# Side-chain swaps in a minibinder for an HxlR-family regulator

This site poses a mixed chemical problem: hydrophobic helical surfaces lie beside serines, charged side chains and exposed backbone. A binder must cover the former while compensating the latter for any water it displaces.

The target was an HxlR-family transcriptional regulator from Bacteroidota, and the binder an 82-residue minibinder with three helices. All structures and binding outcomes here were predicted by computation, not measured.

Target sequence: METSDKQEVNKEFTEECSKILGAVSDFLYVIGGKWKLMIIIAMARGNSRFTEIQKQVKGISARVLSSELKELEMNGFIVKKVSVGYPVIIEYELLPYSQTLEEVVNAMTKWGMQHREKIKRDMSSVSGSSKH

Starting binder: WLNLSPAEREAWNEMAADMIAPLFQEYWKNNPEALNPDPPEGGDGEEAALAAKDDEDDDRPMPEEEFKEVLKEFFDVLYDMQ

Backbone model:
């Protein structure tokens, strides 16, 4: 071990890093497609049928929409509902799990604001540094 | 974020989009299947029929500035879901 008085913290840190890397990977896998956020947006705005969603998501093919909806359902963000009756009505509904994405966005944005303030302080204190 | 004025929230969303959009761009670069996943064969009848009619696929990464607008709209939807 690199330091003995850090052994307990280092072990927990390693386990936390592994969980965090897995969570970040899962987020990008689930939401990282080109179209998934637009599909969620369309559904949140009241579009529940395949053709309605397709119309709202400019440029998406029906083939891609079908695949994306299946992936979103597999990951628990939406459910496909089939109404009993005639005609049979197929609707896609956002599940409450979709709200968990807010925490990710919020955390990223909070970090970015902190980082921007840090850069501003460092630029004020240190000469000669080029900006990004 | 929930207590920001509309103008402050728009500025916040702009900054968030600037920070997050490159993460998606990098993800798409390393995971091209995320841009245009193939549907499983033998899909559901209605969905399969609709997919078979569409012969145009767009598997290119969305330009970053365009995706930033998508992100900002997404942030507004998340806000409205509160």
């Amino acid at each position: 071990m690199e330091t003995s008085d850090k052994q307990e913290v280092n072990k927990e840190f390693t386990e936390e890093c592994s969980k965090i890397l897995g969570a970040v990977s899962d987020f990008l896998y689930v939401i990282g497609g080109k179209w998934k956020l637009m599909i969620i947006i369309a559904m949140a705005r009241g579009n529940s049928r395949f053709t309605e969603i397709q119309k709202q998501v400019k440029g998406i093919s029906a083939r891609v929409l079908s695949s994306e909806l299946k992936e979103l359902e597999m990951n628990g963000f939406i459910v496909k509902k089939v109404s009993v009756g005639y005609p049979v009505i197929i609707e896609y509904e956002l599940l409450p799990y979709s709200q968990t994405l807010e925490e990710v966005v919020n955390a990223m944005t909070k970090w970015g604001m902190q980082h921007r303030e840090k850069i501003k302080r460092d630029m004020s204190s240190v000469s000669g540094s080029s900006k990004h | 974020w929930l207590n920001l004025s509309p103008a402050e929230r728009e500025a916040w969303n702009e900054m968030a989009a600037d920070m997050i959009a490159p993460l998606f761009q990098e993800y798409w670069k390393n995971n091209p299947e995320a841009l245009n996943p193939d549907p499983p064969e033998g899909g559901d009848g209605e969905e399969a029929a609709l997919a078979a009619k569409d012969d145009e696929d767009d598997d290119r990464p969305m330009p970053e500035e365009e995706f930033k607008e998508v992100l900002k709209e997404f942030f507004d939807v998340l806000y409205d879901m509160q």

Each trial changed the working design, the best binder up to that point, and was judged against it. Residues are the binder's unless assigned to the target.

## Trial 1: D38P

Proline replaced loop residue D38, whose backbone hydrogen-bonded to target S67. The modelled interaction got stronger, and the swap was kept.

P38 preserved that bond, while A34 gained a backbone hydrogen bond with target K34 and P37 settled against target V64. Proline restricts backbone rotation, so it may have steadied a loop shape that suited the site.

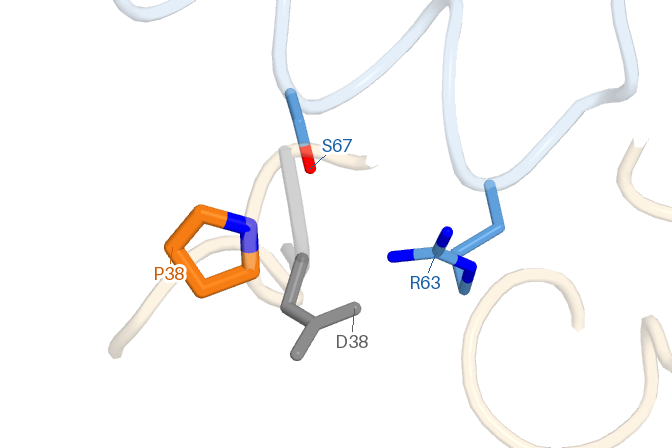
D38P near target R63 and S67, with the old side chain in gray, the new one in orange and target residues in blue. Dashes in these pictures mark polar contacts in a single prediction; the discussion ignores those that don't recur across predictions.

## Trial 2: D57A

D57, a loop residue hydrogen-bonded to target S61, became alanine. This variant came out far ahead in the prediction and became the working design.

A57 rested against target V64, and D58 exchanged its salt bridge to target K34 for a backbone hydrogen bond with target G59. Stripping water from a carboxylate is costly, and a methyl group probably suited the neighboring valine better.

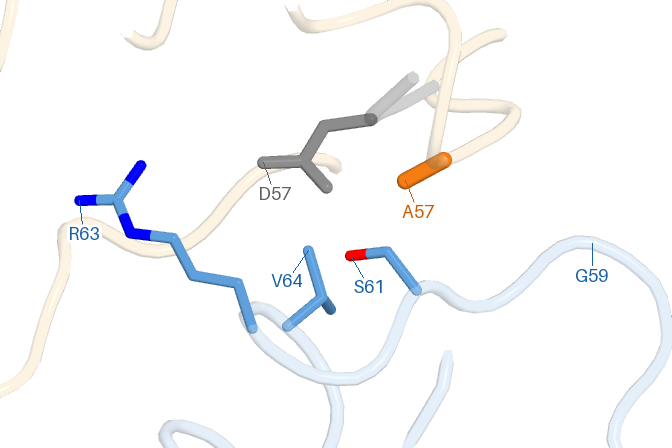
D57A with target G59, S61, R63 and V64.

## Trial 3: F67I

In helix 3, F67 grazed target L37 and was swapped for isoleucine. The modelled interface deteriorated, so phenylalanine stayed.

I67 made no lasting target contact. Although some contacts formed elsewhere, M62 lost target M38 and L78 lost target E102. The ring may have supported the surrounding packing.

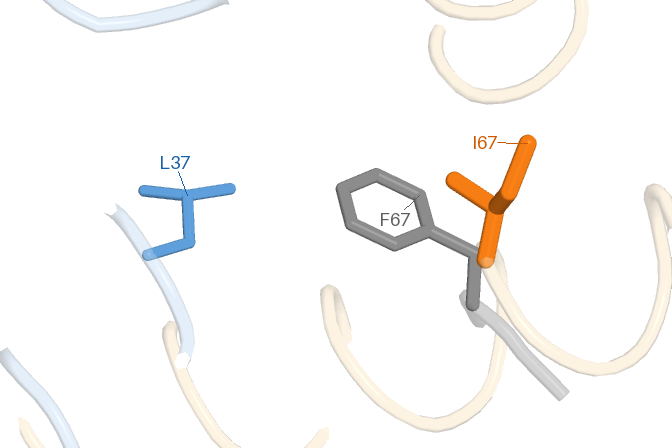
F67I beside target L37.

## Trial 4: A34L + L50D

Loop residue A34, bonded backbone to backbone with target K34, became leucine. L50 in helix 2, which lay against target R63, became aspartate. The pair was predicted to be strongly deleterious and was dropped.

L34 lost the hydrogen bond and only skimmed the surface around target G32–W35, while D50 had no steady partner. Crowding at 34 or lost hydrophobic contact at 50 could have been responsible.

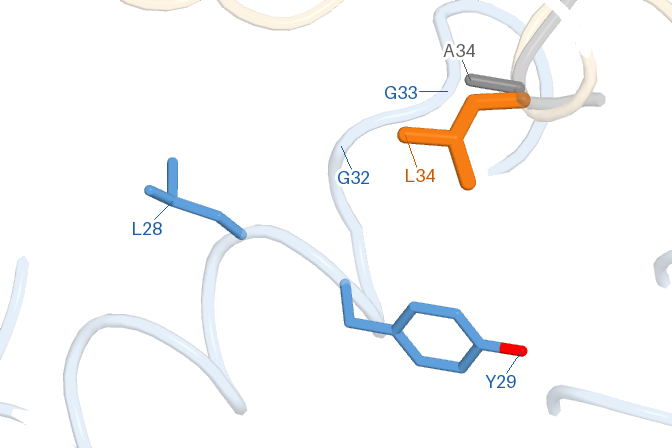
A34L with target L28, Y29, G32 and G33.

## Trial 5: P37W

Tryptophan replaced P37, a loop residue nestled against target V64, S67 and E68. The modelled interaction got much weaker, and proline was retained.

W37 could not be placed reliably, so its contacts offered no explanation. Plausibly, a bulky indole could not stand in for a compact, backbone-constraining ring.

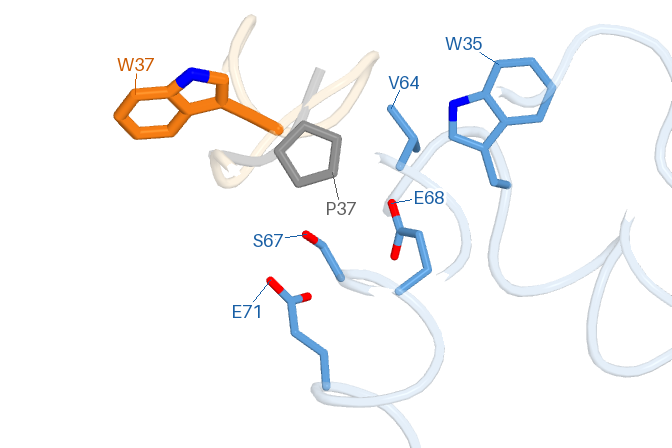
P37W with target W35, V64, S67, E68 and E71.

## Trial 6: P40I + D58R

Two loop residues changed: P40, lightly touching target S66, S67 and K70, and D58, which made backbone hydrogen bonds with target K34 and G59. In the prediction, the variant fell far behind the working design.

I40 brushed target S67 and K70, R58 held no steady contact, and P39 lost target R63. A looser loop or a positive charge near target K34 might explain this, but neither swap was tested alone.

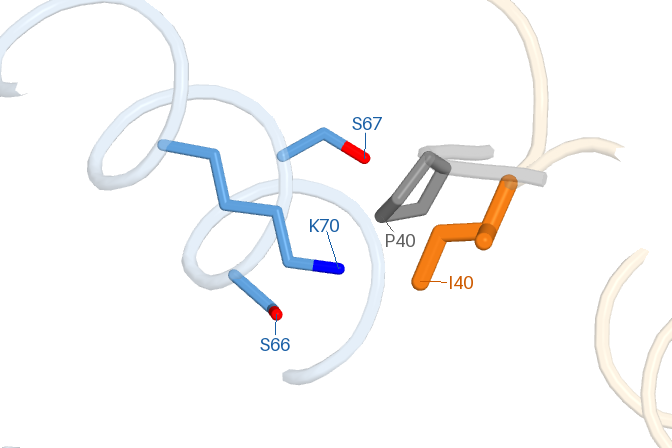
P40I with target S66, S67 and K70.

## Trial 7: N36M + P39Y

In the first long loop, N36 had a glancing contact with target V64, and P39 leaned on target R63. With methionine and tyrosine in their places, the modelled interface deteriorated sharply, and both were discarded.

M36 grazed target R63 and V64, Y39 still met target R63, and D44 gained a salt bridge with target K80. These contacts did not explain the loss.

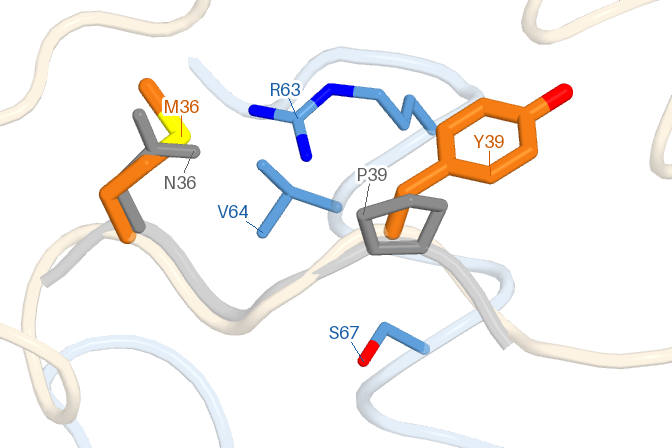
N36M + P39Y with target R63, V64 and S67.

## Trial 8: Y27R

Y27 in helix 1 covered target L28 and G32. Arginine here was predicted to be deleterious and was not kept.

R27 retained only target G32, although D54 gained a hydrogen bond to target Q54. An aromatic face probably suited the target's leucine better than a flexible, charged chain.

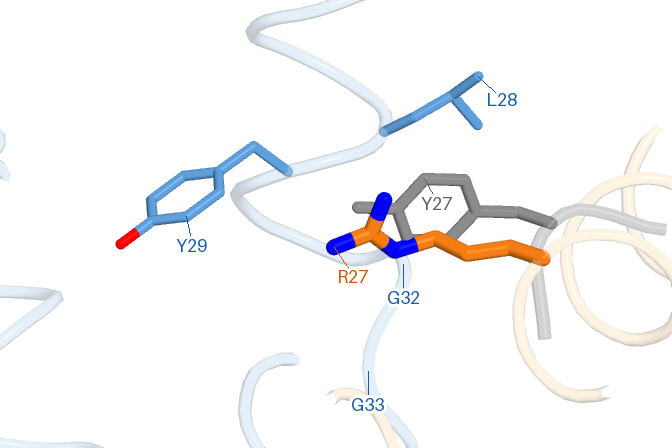
Y27R with target L28, Y29, G32 and G33.

## Trial 9: A57E + Q82D

Acids replaced loop residue A57, seated against target V64, and C-terminal Q82, which just reached target E102. The modelled interaction became much weaker, and the working design stood.

E57 contacted target V64, hydrogen-bonded to target S61 and formed a salt bridge with target R63. D82 put negative charge near target E102. That repulsion, the cost of desolvating E57, or both may have outweighed the new bonds.

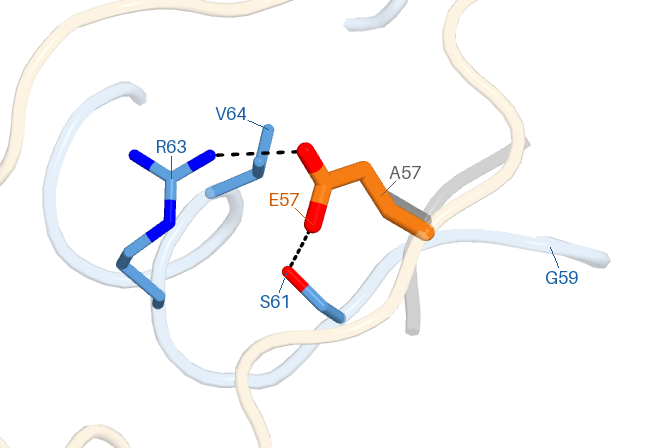
A57E with target G59, S61, R63 and V64.

## Trial 10: V70L

V70 in helix 3, in contact with target M38, was lengthened to leucine. The variant came out behind in the prediction and was set aside.

L70 reached target L37, M38 and I41, but F74 lost target L101. The extra bulk may have shifted this neighbor one helical turn away.

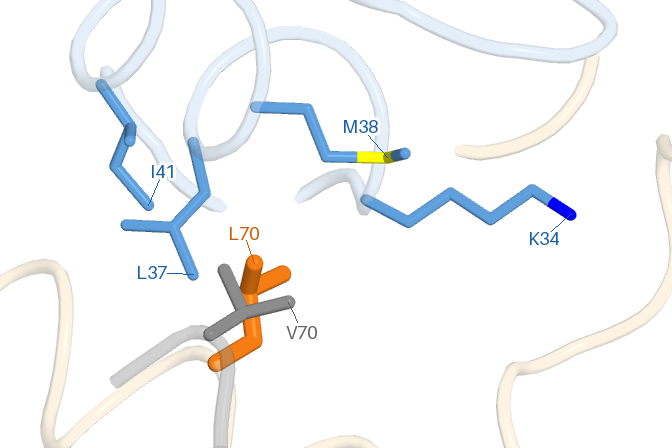
V70L with target K34, L37, M38 and I41.

## Trial 11: Y27N + P37Y

Y27, lying over target L28 and G32, became asparagine, and P37, against target V64, S67 and E68, became tyrosine. The modelled interface deteriorated greatly, and neither swap was kept.

Both new residues had uncertain positions. The result agreed with the earlier single swaps at these sites, but could not be assigned to either one.

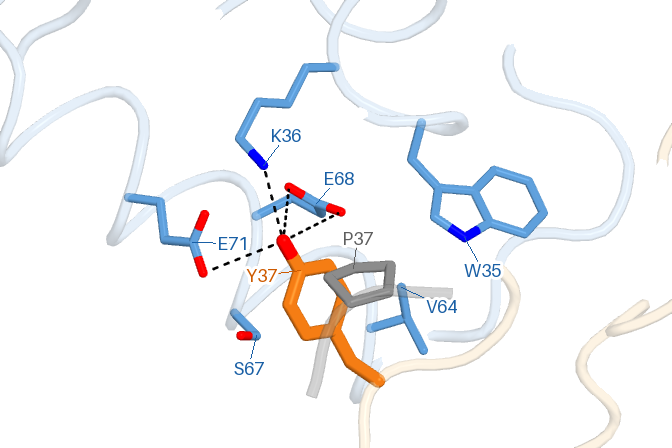
P37Y with target residues including W35, V64, S67 and E68.

## Trial 12: L78I

L78 in helix 3 touched target E102 and was exchanged for its isomer, isoleucine. The modelled interaction weakened, so leucine remained.

I78 met target S98 and E102, and E41 and E47 gained hydrogen bonds to the target. The contacts gave no clear reason, though isoleucine's β-branch is generally less comfortable in a helix.

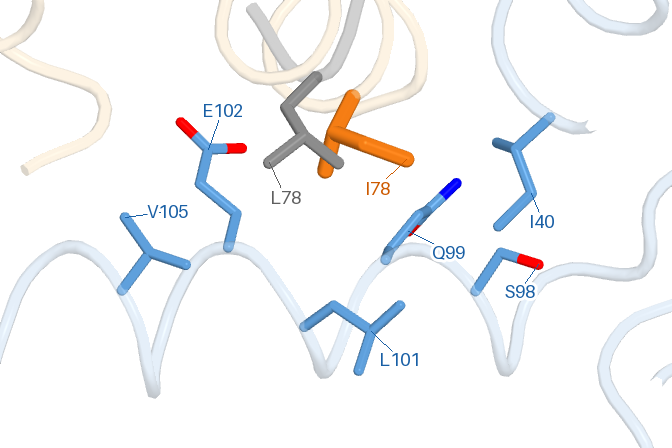
L78I with target residues including S98, L101 and E102.

## Trial 13: I20L

I20 in helix 1 sat against target V105 and M108. Leucine was predicted to be neutral, and the working design kept isoleucine.

L20 held only target M108, suggesting some tolerance for the shape of the hydrophobic side chain here.

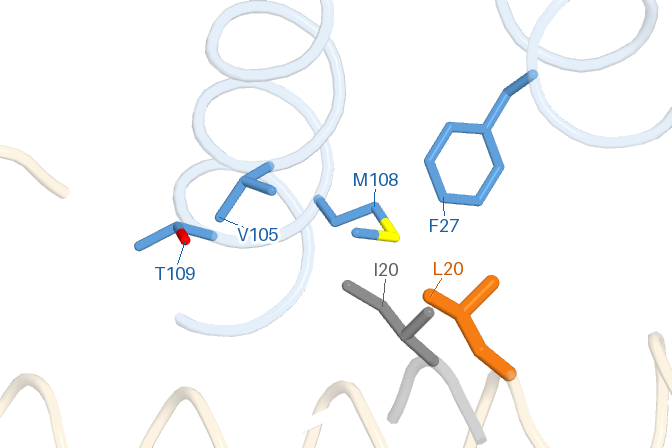
I20L with target F27, V105, M108 and T109.

## Trial 14: N36L

Loop residue N36, in marginal contact with target V64, became leucine. The variant finished far behind in the prediction and was dropped.

L36 found no steady partner, D58 lost its bond with target G59, and W1 left target E102. Asparagine may have helped shape the loop, which would also fit the N36M + P39Y result.

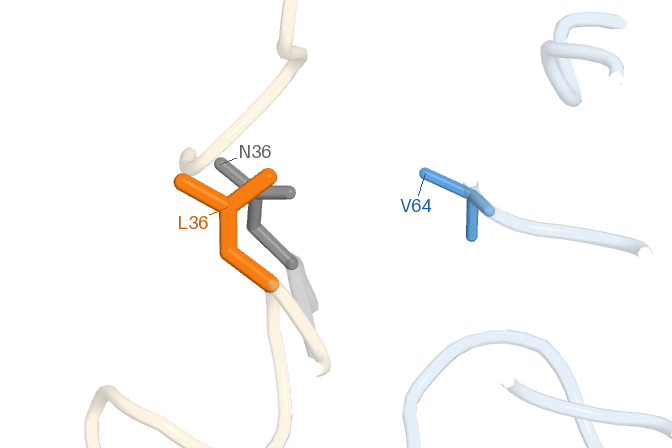
N36L beside target V64.

## Trial 15: W1S + D59A

N-terminal W1, resting on target E102, became serine. Loop residue D59, at the edge of target K34 and W35, became alanine. The modelled interface improved, and both swaps entered the working design.

S1 had no steady target contact, and A59 remained peripheral. Elsewhere, W12 gained a hydrogen bond to target N106, M15 met target T109, and Q82 settled against target E102. The helices may have seated better, but neither swap could be credited individually.

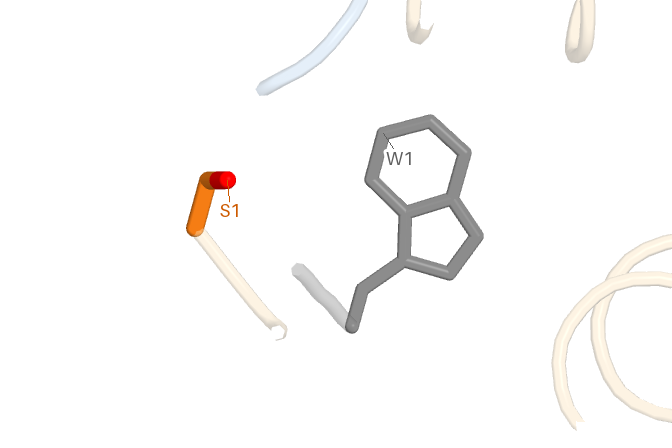
W1S, with the old binder laid onto the new pose and no target residue close enough to draw.

## Trial 16: E41P

Proline replaced E41, a loop residue without a steady target contact. The modelled interaction was essentially unchanged, and glutamate stayed.

P41 had no steady partner either. Stiffening the loop here apparently offered little.

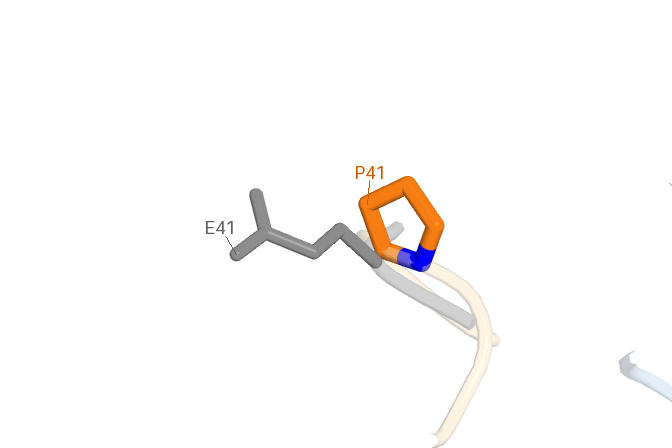
E41P, with no target residue close enough to draw.

## Trial 17: F74M

F74 in helix 3 fitted among target L37, I40, I41 and L101. Methionine was predicted to be deleterious and was not adopted.

M74 kept those partners except target L101, while W12 lost target N106 and I20 lost target V105. A broad, rigid ring probably filled this hydrophobic patch better.

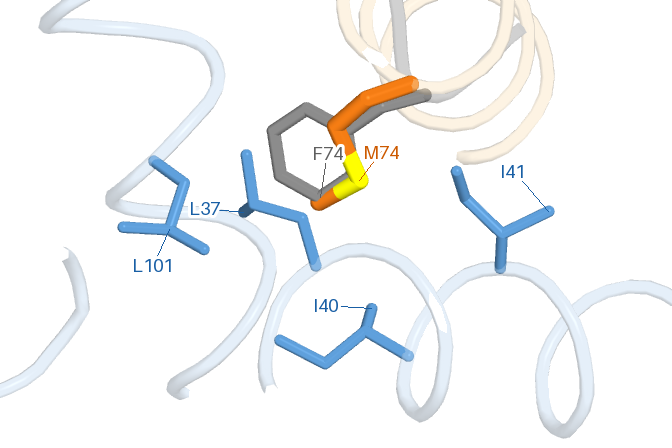
F74M with target L37, I40, I41 and L101.

## The resulting design

The best design overall carried W1S + D38P + D57A + D59A. It came out far ahead of the start in the prediction, and its interface was modelled with confidence.

Final binder: SLNLSPAEREAWNEMAADMIAPLFQEYWKNNPEALNPPPPEGGDGEEAALAAKDDEADARPMPEEEFKEVLKEFFDVLYDMQ

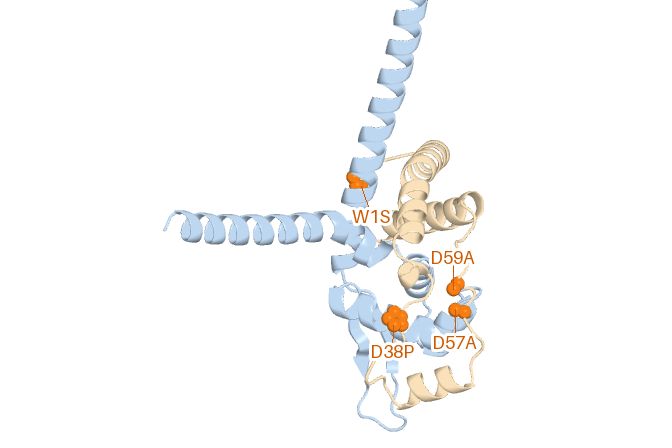
The final complex, with the target pale blue, the binder pale orange and side chains that differ from the start as orange spheres.

## What this target wants from a binder

On the helices, the predictions favored well-fitted hydrophobic groups: aromatic Y27 over target L28, F67 beside target L37, and F74 reaching target L101. Valine was preferred to leucine at 70, and leucine to isoleucine at 78, whereas position 20 accepted either isomer. W12, F24, W28 and the E73 salt bridge to target R45 also formed part of the modelled interface but were never varied.

In the loops, the predictions favored prolines at 37 and 38 against target S67, asparagine at 36, and a small nonpolar residue at 57 beside target V64. Backbone hydrogen bonds from A34 and D58 to target K34 and G59 accompanied the gains. S1 and A59 were favored as a pair.

The predictions argued against large aromatics at 37, leucine at 36, an acid at 57 and, less certainly, negative charge beside target E102. Extra contacts alone were a poor guide, since several variants that gained them came out behind.